# Substitutions in an antibody Fv modelled against a DUF306 protein

The target was a DUF306 domain-containing protein from Corynebacterium halotolerans: MAVGAAAGALLLCGCDSPPGEDAPDPEGTWGSREPGHPELTLEADGRAHGTDGCNQFTGSWYLADTEITFVDMTSTLMACENVDDWFADAATATIDDDTMHCFDAAGREIGTLPRQG

The starting binder was an antibody Fv: VH: DVQLQESGPSLVKPSQTLSLTCSVTGDLVKDARWSWIRKFPGNRLEYMGYVNHKGKTKYNPSLKSRISITRDTSKNQYYLDLNSVTTEDTATYYCANYGLQYWGQGTLVTVSA VL: DIVLTQSPATLSVTPGNSVSLSCRASQSVVKLLHWYQQKSHESPRLLIKYATTLESGIPSRFSGSGSGTDFTLSINSVETEDFGMYFCQQTMSFPWTFGGGTKLEIK

A model of the two together, with the target as the first chain:
């Protein structure tokens, strides 16, 4: 009887069940170190920096629920031939295991970045 | 340019299912994330939910299990179904992309006997 | 749910003057706060994203500021086409919520 109170205590602040998947862990470095490929570093203090394969960029990132949002991203203005600089258009991202899925401002998936490490 | 247009009935009876279609041009439904929003009389906006590029959905808890958002990528359309409607579901319904940059023109759906 | 409180409910202004509209969040939304305009018989139009970033095609007389819980939309030298409803919206925590709106009307 009182042993079943643990089921009620499961509900101390609103009946939260155990989490299914682990919370995303965006901090760290993503992508490739090879020239011409995107590389993104997300710092613990909310700074974001790296390259889209052509230009260097800096900005901020925020985690809202399970979605990463890139804000105030600025970059250098080089022209590069034969570089797919798709990350320049990234506005948001989600993490699936060790893969970051990146989306543009319209919500289209535009590429992926593997976790480095 | 991306264009969205809602279509469906303007009058639905209580307890029935409200069903709307959003037709998309200028982008592919299969490649992006798409939203439904509604505006009640009195200018209150409510984000209803979205469907993502893999067909997965996320719904406002206020709608519980009454809402379903689906898509048909061969027709480049996505859909809203809202079950068991009441007069409190009377609103203008909008489809929009995930970032709410592009909106349909909106369609008024009245729920009354 | 995060509640967004907009003030004032109605703001009367003579064209050519500048105004500021307030949006306050019940908890921090960092910079994940967006502003929309809705004129009569039209759909909402995105003006400002992420508190401060002007959407492409929006006149530069519109600007946004703030972070955390207090946000401001400013319109420098209001024009006649600016009259209508203004809504803020947060994307920090689902369900995403809108403010109740500020009606900007001619004085």
């Amino acid at each position: 009887m009182a042993v079943g109170a643990a089921a009620g205590a499961l509900l101390l602040c609103g009946c939260d069940s155990p989490p299914g998947e682990d919370a995303p862990d965006p901090e760290g470095t993503w992508g490739s170190r090879e020239p011409g490929h995107p590389e993104l570093t997300l710092e613990a203090d909310g700074r974001a920096h790296g390259t889209d394969g052509c230009n260097q960029f800096t900005g901020s990132w925020y985690l809202a629920d399970t979605e990463i949002t890139f804000v105030d991203m600025t970059s250098t203005l080089m022209a590069c031939e034969n570089v797919d600089d798709w990350f320049a258009d990234a506005a948001t991202a989600t993490i699936d295991d060790d893969t970051m899925h990146c989306f543009d401002a319209a919500g289209r998936e535009i590429g992926t970045l593997p976790r480095q490490g | 340019d991306v264009q969205l247009q809602e279509s469906g009935p303007s009058l639905v009876k209580p307890s029935q299912t409200l069903s709307l279609t959003c037709s998309v041009t200028g982008d592919l439904v299969k490649d992006a994330r798409w939203s439904w929003i509604r505006k009640f009389p009195g200018n209150r906006l409510e984000y209803m939910g979205y469907v993502n590029h893999k067909g997965k959905t996320k719904y406002n808890p206020s709608l519980k299990s009454r809402i379903s958002i689906t898509r048909d990528t061969s027709k480049n359309q996505y859909y809203l179904d809202l079950n068991s409607v009441t007069t409190e579901d009377t609103a203008t319904y909008y489809c929009a992309n995930y970032g709410l940059q592009y909106w349909g023109q909106g369609t008024l759906v009245t729920v009354s006997a | 749910d995060i509640v967004l409180t907009q003030s004032p409910a109605t703001l009367s202004v003579t064209p050519g003057n500048s105004v500021s509209l307030s949006c306050r969040a019940s908890q921090s939304v960092v910079k994940l706060l967006h502003w929309y305009q809705q004129k009569s018989h039209e759909s909402p139009r995105l003006l400002i994203k992420y508190a401060t970033t002007l959407e492409s095609g929006i006149p530069s007389r519109f600007s946004g500021s703030g972070s955390g819980t207090d946000f401001t939309l400013s319109i420098n030298s209001v024009e006649t086409e600016d009259f209508g409803m203004y809504f803020c919206q947060q994307t920090m925590s689902f369900p995403w919520t809108f403010g109740g709106g500020t009606k900007l009307e001619i004085k």

The site comprised target strands bearing Y62, A64, E67, T69, V71, T92 and F103, and loops bearing D65, D72 and A105 to E109. Binder residues are marked HC (heavy chain) or LC (light chain), and unmarked residues belong to the target. Numbering is sequential along each chain. All structures and binding effects reported here come from prediction rather than measurement.

## 1. HC R33→D + LC F94→T

HC R33 formed a salt bridge with E67, hydrogen-bonded to T92, lay against F103 and paired its backbone with that of G107. LC F94 made a backbone hydrogen bond to D65. Predicted affinity fell sharply from the starting design, and no reliable complex emerged. Placing a carboxylate near E67 may have caused repulsion, although the two substitutions were not separated.

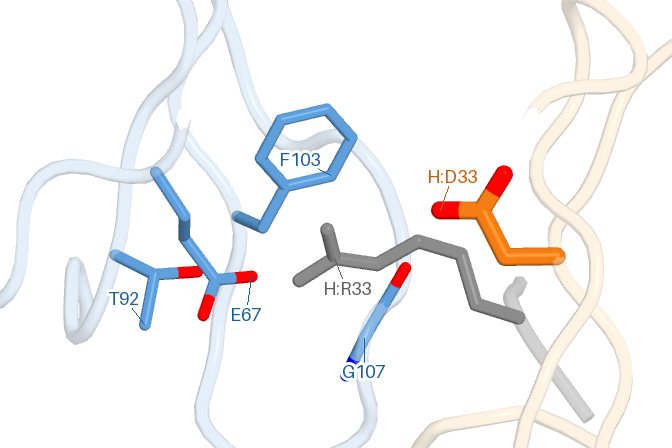
HC R33→D, with the old side chain in gray, the new one in orange, and target E67, T92, F103 and G107 in blue. Throughout, dashed lines are the polar contacts of just the one model drawn; a bond that most other predictions lack is treated as absent in the text.

## 2. HC D31→Q + HC N97→I

HC D31 shared a backbone hydrogen bond with E109, while HC N97 grazed A106. The pair was predicted to be very harmful, and the binder could not be placed with confidence. Backbone bonds need no particular side chain, so the contacts offered little explanation.

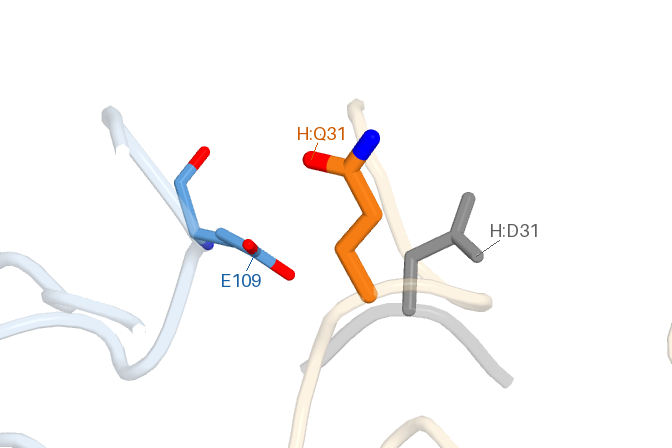
HC D31→Q beside target E109.

## 3. HC D27→Q + HC H53→K

HC D27 formed a salt bridge with R108. HC H53 rested against F103 and E109, hydrogen-bonding to the latter. This candidate showed a large fall in predicted affinity, with no dependable binding geometry. Neutralizing the partner of R108 while adding a positive charge nearby was a plausible cause.

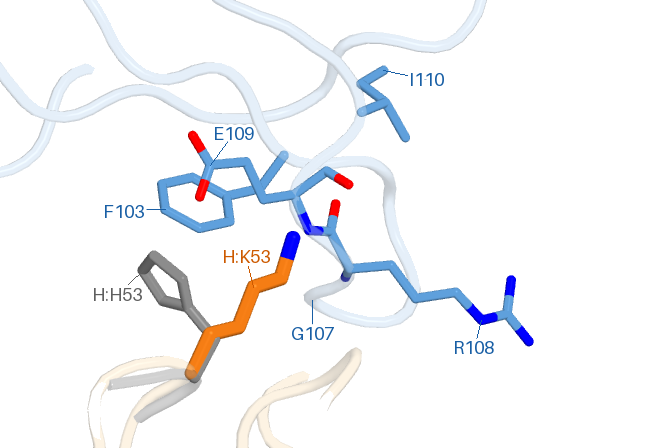
HC H53→K, laid onto the earlier design's pose, with target F103, G107, R108, E109 and I110.

## 4. HC A32→W + LC Y50→R

HC A32 sat against R108, and LC Y50 covered T69 and V71. Together, the substitutions were predicted to be strongly harmful. The new contacts could not be established. Tryptophan may have been too large for the alanine's space, or arginine poorly suited to the uncharged strand patch.

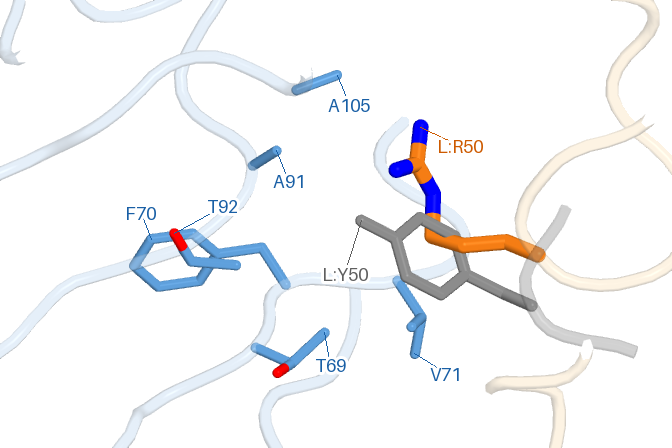
LC Y50→R with target residues including T69, F70 and V71.

## 5. HC R33→H + LC L32→H

HC R33 engaged E67, T92, F103 and G107, while LC L32 lay against Y62 and T69. With histidine at both positions, predicted affinity fell steeply and the binding mode became uncertain. Shorter and mostly neutral, histidine probably could not replace the arginine's salt bridge, and it may also have been a poor substitute for nonpolar leucine.

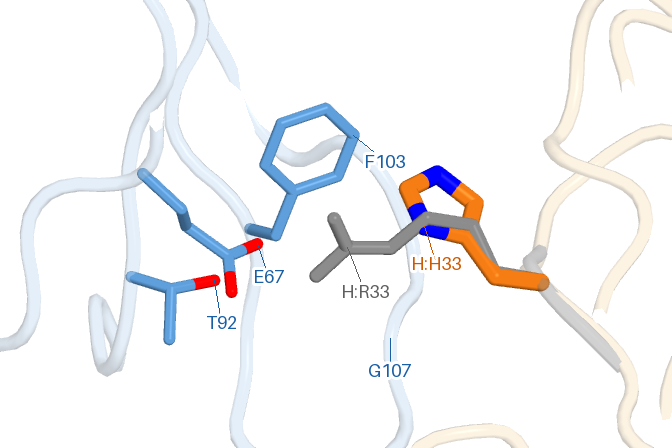
HC R33→H, superimposed on the earlier design's pose, with target E67, T92, F103 and G107.

## 6. HC Y98→N + LC S93→Y

HC Y98 leaned on E67 and hydrogen-bonded to it, whereas LC S93 only brushed D65. The combination was predicted to be very harmful and gave no trustworthy complex. Loss of the heavy-chain aromatic surface could have been responsible, as could added bulk near D65.

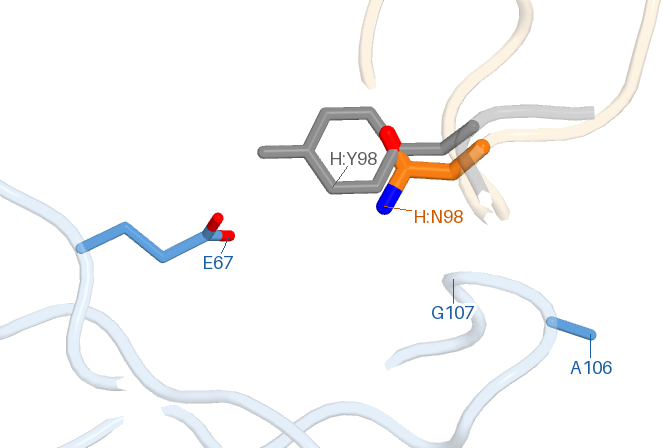
HC Y98→N, laid onto the earlier design's pose, with target E67, A106 and G107.

## 7. HC Y98→R + HC Q101→I

Both positions lay in CDR-H3, where HC Y98 met E67 and HC Q101 met A105. Predicted affinity fell far below that of the current lead, and the binder's placement was unresolved. Although arginine could in principle pair with E67, any such attraction apparently failed to offset the removal of the ring, the glutamine or both.

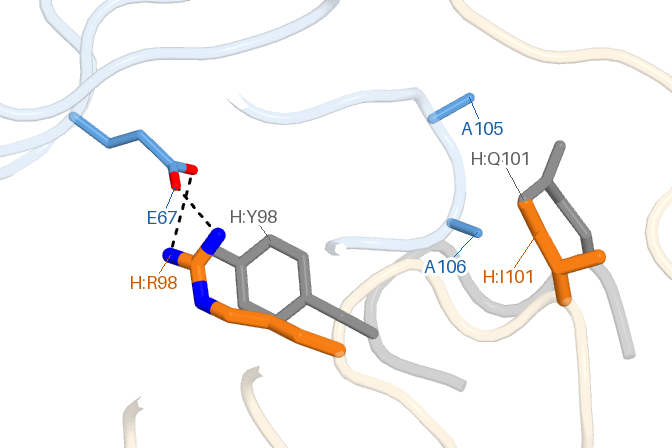
HC Y98→R + HC Q101→I with target E67, A105 and A106.

## 8. LC L32→I

LC L32, in CDR-L1, contacted Y62 and T69. Exchanging it for its isomer was predicted to be strongly harmful, leaving no credible bound arrangement. Isoleucine is similarly hydrophobic but branches closer to the backbone, suggesting that shape mattered here.

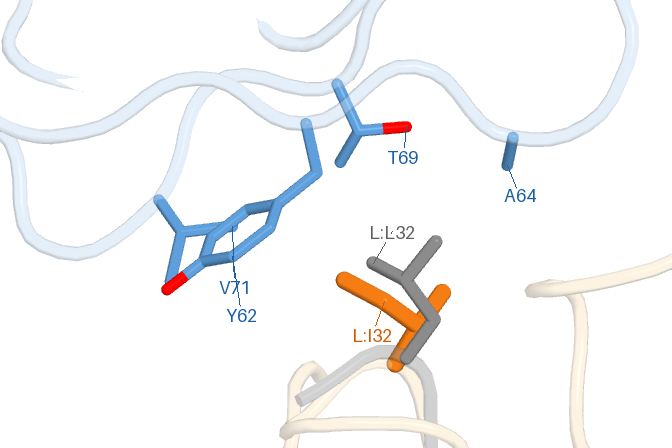
LC L32→I among target Y62, A64, T69 and V71.

## 9. HC K58→R + LC M92→Q

HC K58 made marginal contact with D65, and LC M92 rested on A64. A large fall in predicted affinity followed, so the starting design remained the current lead. No reliable interface was available to inspect, but a polar amide may have suited the methyl group of A64 less well than methionine did.

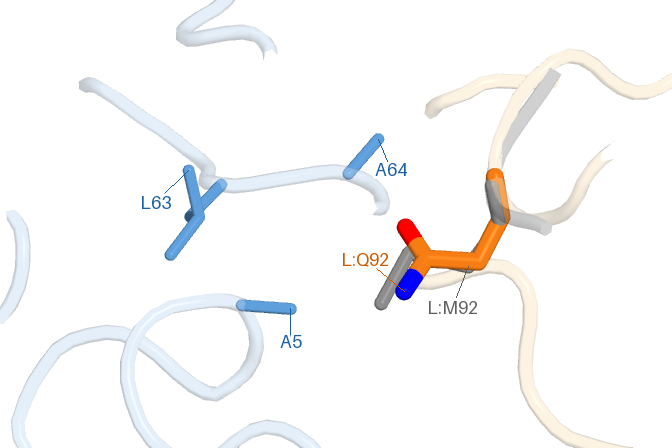
LC M92→Q with target A5, L63 and A64.

## 10. HC H53→N + LC Y50→H

HC H53, in CDR-H2, contacted F103 and E109, while LC Y50, in CDR-L2, lay over T69 and V71. Predicted affinity rose, and this candidate became the current lead.

HC N53 kept the hydrogen bond to E109 but gave up the histidine's packing, and LC H50 retained both strand contacts. Smaller residues that preserved a polar bond and a flat ring may have fitted more easily, although neither could be credited alone.

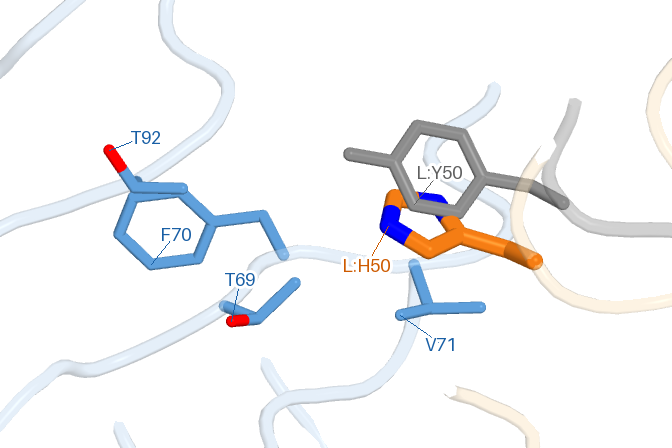
LC Y50→H with target T69, F70, V71 and T92.

## 11. LC L32→I + LC H50→T

In the current lead, LC L32 touched Y62 and T69, and LC H50 touched T69 and V71. The pair was predicted to be harmful and was not kept.

LC I32 held both of the leucine's partners, and HC Q101 gained contact with A106, but LC T50 reached only V71. Reduced coverage of T69 may have contributed, as may the isoleucine, which had been unfavorable alone.

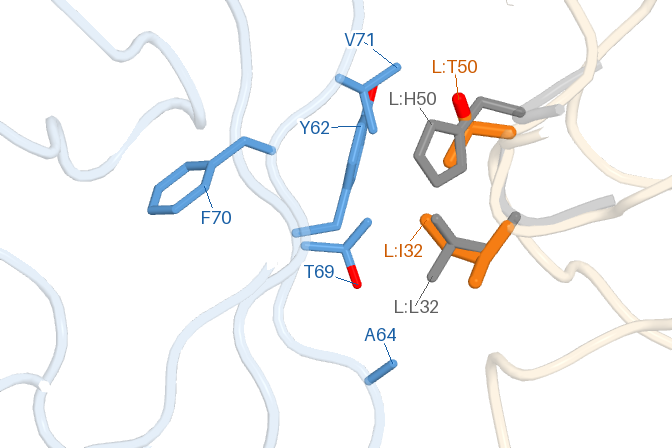
LC L32→I + LC H50→T with target Y62, A64, T69, F70 and V71.

## 12. HC Y98→W + LC V30→G

HC Y98 lay against E67 and hydrogen-bonded to it, and LC V30 contacted Y62. The substitutions were predicted to be helpful, and both were carried forward.

HC W98 settled against T92 without the bond to E67. LC G30 scarcely reached Y62, but LC K31 gained packing and a backbone hydrogen bond there. Backbone-mediated bonds were lost from HC D31 to E109, HC N97 to A106 and HC R33 to G107, the last giving way to packing. The broader indole ring, the room left by glycine or both may have outweighed those losses.

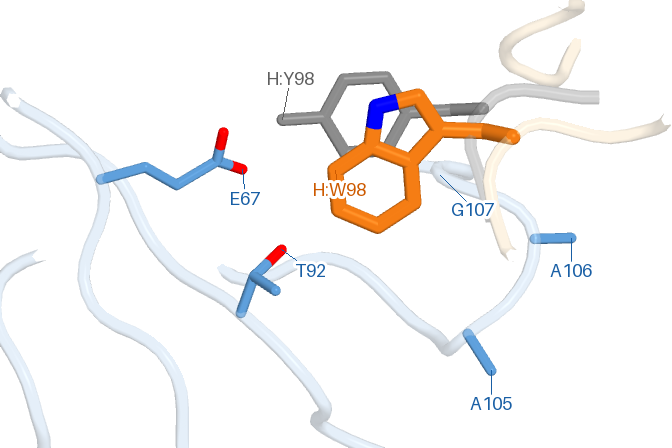
HC Y98→W with target E67, T92, A105, A106 and G107.

## 13. HC K54→R

HC K54, in CDR-H2, made only glancing contact with E109. Predicted affinity fell with arginine, and the current lead stood.

HC R54 instead brushed D96. The hydrogen bonds to E109, A106 and G107 lost in candidate 12 returned, while HC R33 ceased packing against G107. These changes did not explain the fall, but suggested that restoring backbone bonds was not enough to improve the design.

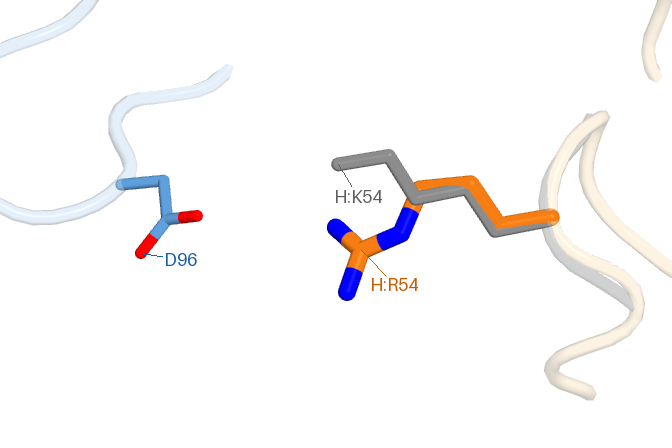
HC K54→R near target D96, with the old binder laid onto the new pose.

## 14. HC K56→D

HC K56, also in CDR-H2, had no persistent contact with the target. Reversing its charge was predicted to be helpful, and the candidate became the current lead. HC D56 likewise had no stable partner, so direct contacts did not account for the gain. An effect on loop conformation or longer-range electrostatics was possible.

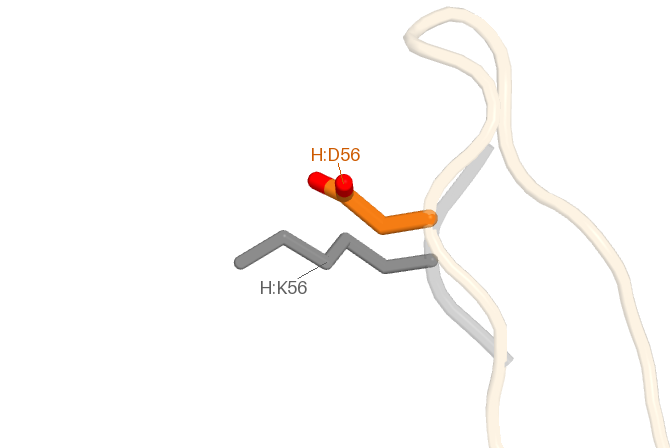
HC K56→D, with no target residue close enough to be drawn.

## 15. HC W98→Y + LC M92→L

In the current lead, HC W98 lay against E67 and T92, while LC M92 skimmed L63, A64 and D65. Predicted affinity fell sharply, and neither substitution was kept.

HC Y98 recovered its hydrogen bond to E67 but did not cover T92, which bonded to HC R33 instead. LC L92 rested on A64. Meanwhile, A106 lost its packing with HC A32 and its backbone bond with HC R33. The result was consistent with a preference for tryptophan's larger surface, although leucine may have shared responsibility.

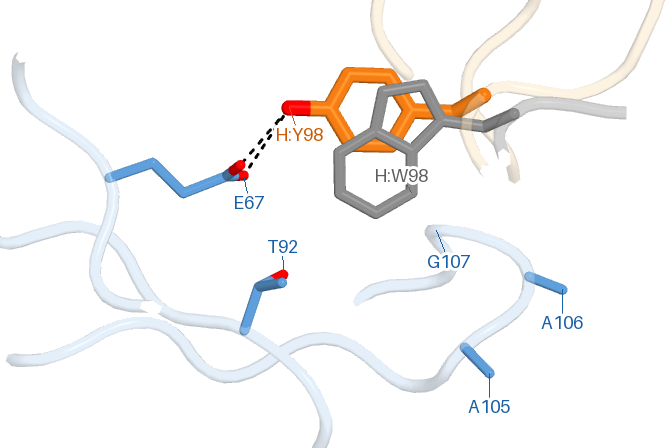
HC W98→Y with target E67, T92, A105, A106 and G107.

## The final design and the target's preferences

Candidate 14 was the best design overall: VH: DVQLQESGPSLVKPSQTLSLTCSVTGDLVKDARWSWIRKFPGNRLEYMGYVNNKGDTKYNPSLKSRISITRDTSKNQYYLDLNSVTTEDTATYYCANWGLQYWGQGTLVTVSA VL: DIVLTQSPATLSVTPGNSVSLSCRASQSVGKLLHWYQQKSHESPRLLIKHATTLESGIPSRFSGSGSGTDFTLSINSVETEDFGMYFCQQTMSFPWTFGGGTKLEIK

It carried HC H53→N + HC K56→D + HC Y98→W + LC V30→G + LC Y50→H. Its predicted affinity was far above that of the start, and its interface was modelled with confidence.

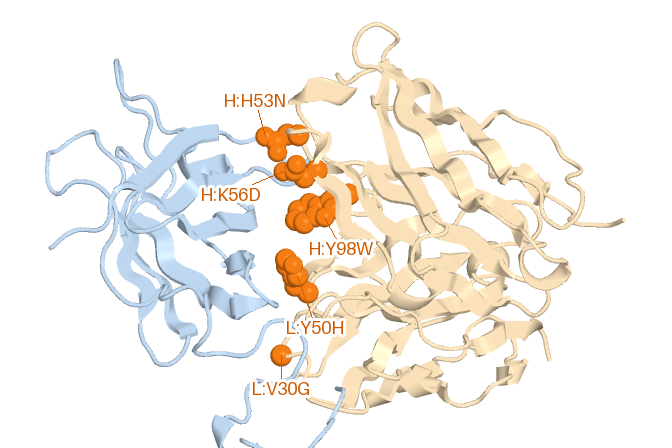
The final complex, with the target in pale blue, the binder in pale orange and side chains that differ from the start as orange spheres.

The predictions favored a binder that matched the site's charges: HC R33 with E67, HC D27 with R108 and LC K31 with D72. Over the strands, they favored a broad aromatic ring at HC W98 against E67 and T92, leucine at LC L32 against Y62 and T69, and a compact ring at LC H50 against V71. Beside the small LC G30, LC K31 also lay along Y62 and V71. The target's loops were held by HC D31 against R108, the small HC A32 against A106, and backbone bonds from HC R33 to A106 and LC F94 to D65.

Single substitutions supported aspartate over lysine at HC position 56 and argued against isoleucine at LC position 32 and arginine at HC position 54. Paired substitutions argued, less decisively, against removing the heavy-chain salt bridges, enlarging HC A32, replacing LC M92, or losing the ring at HC position 98 or LC position 50.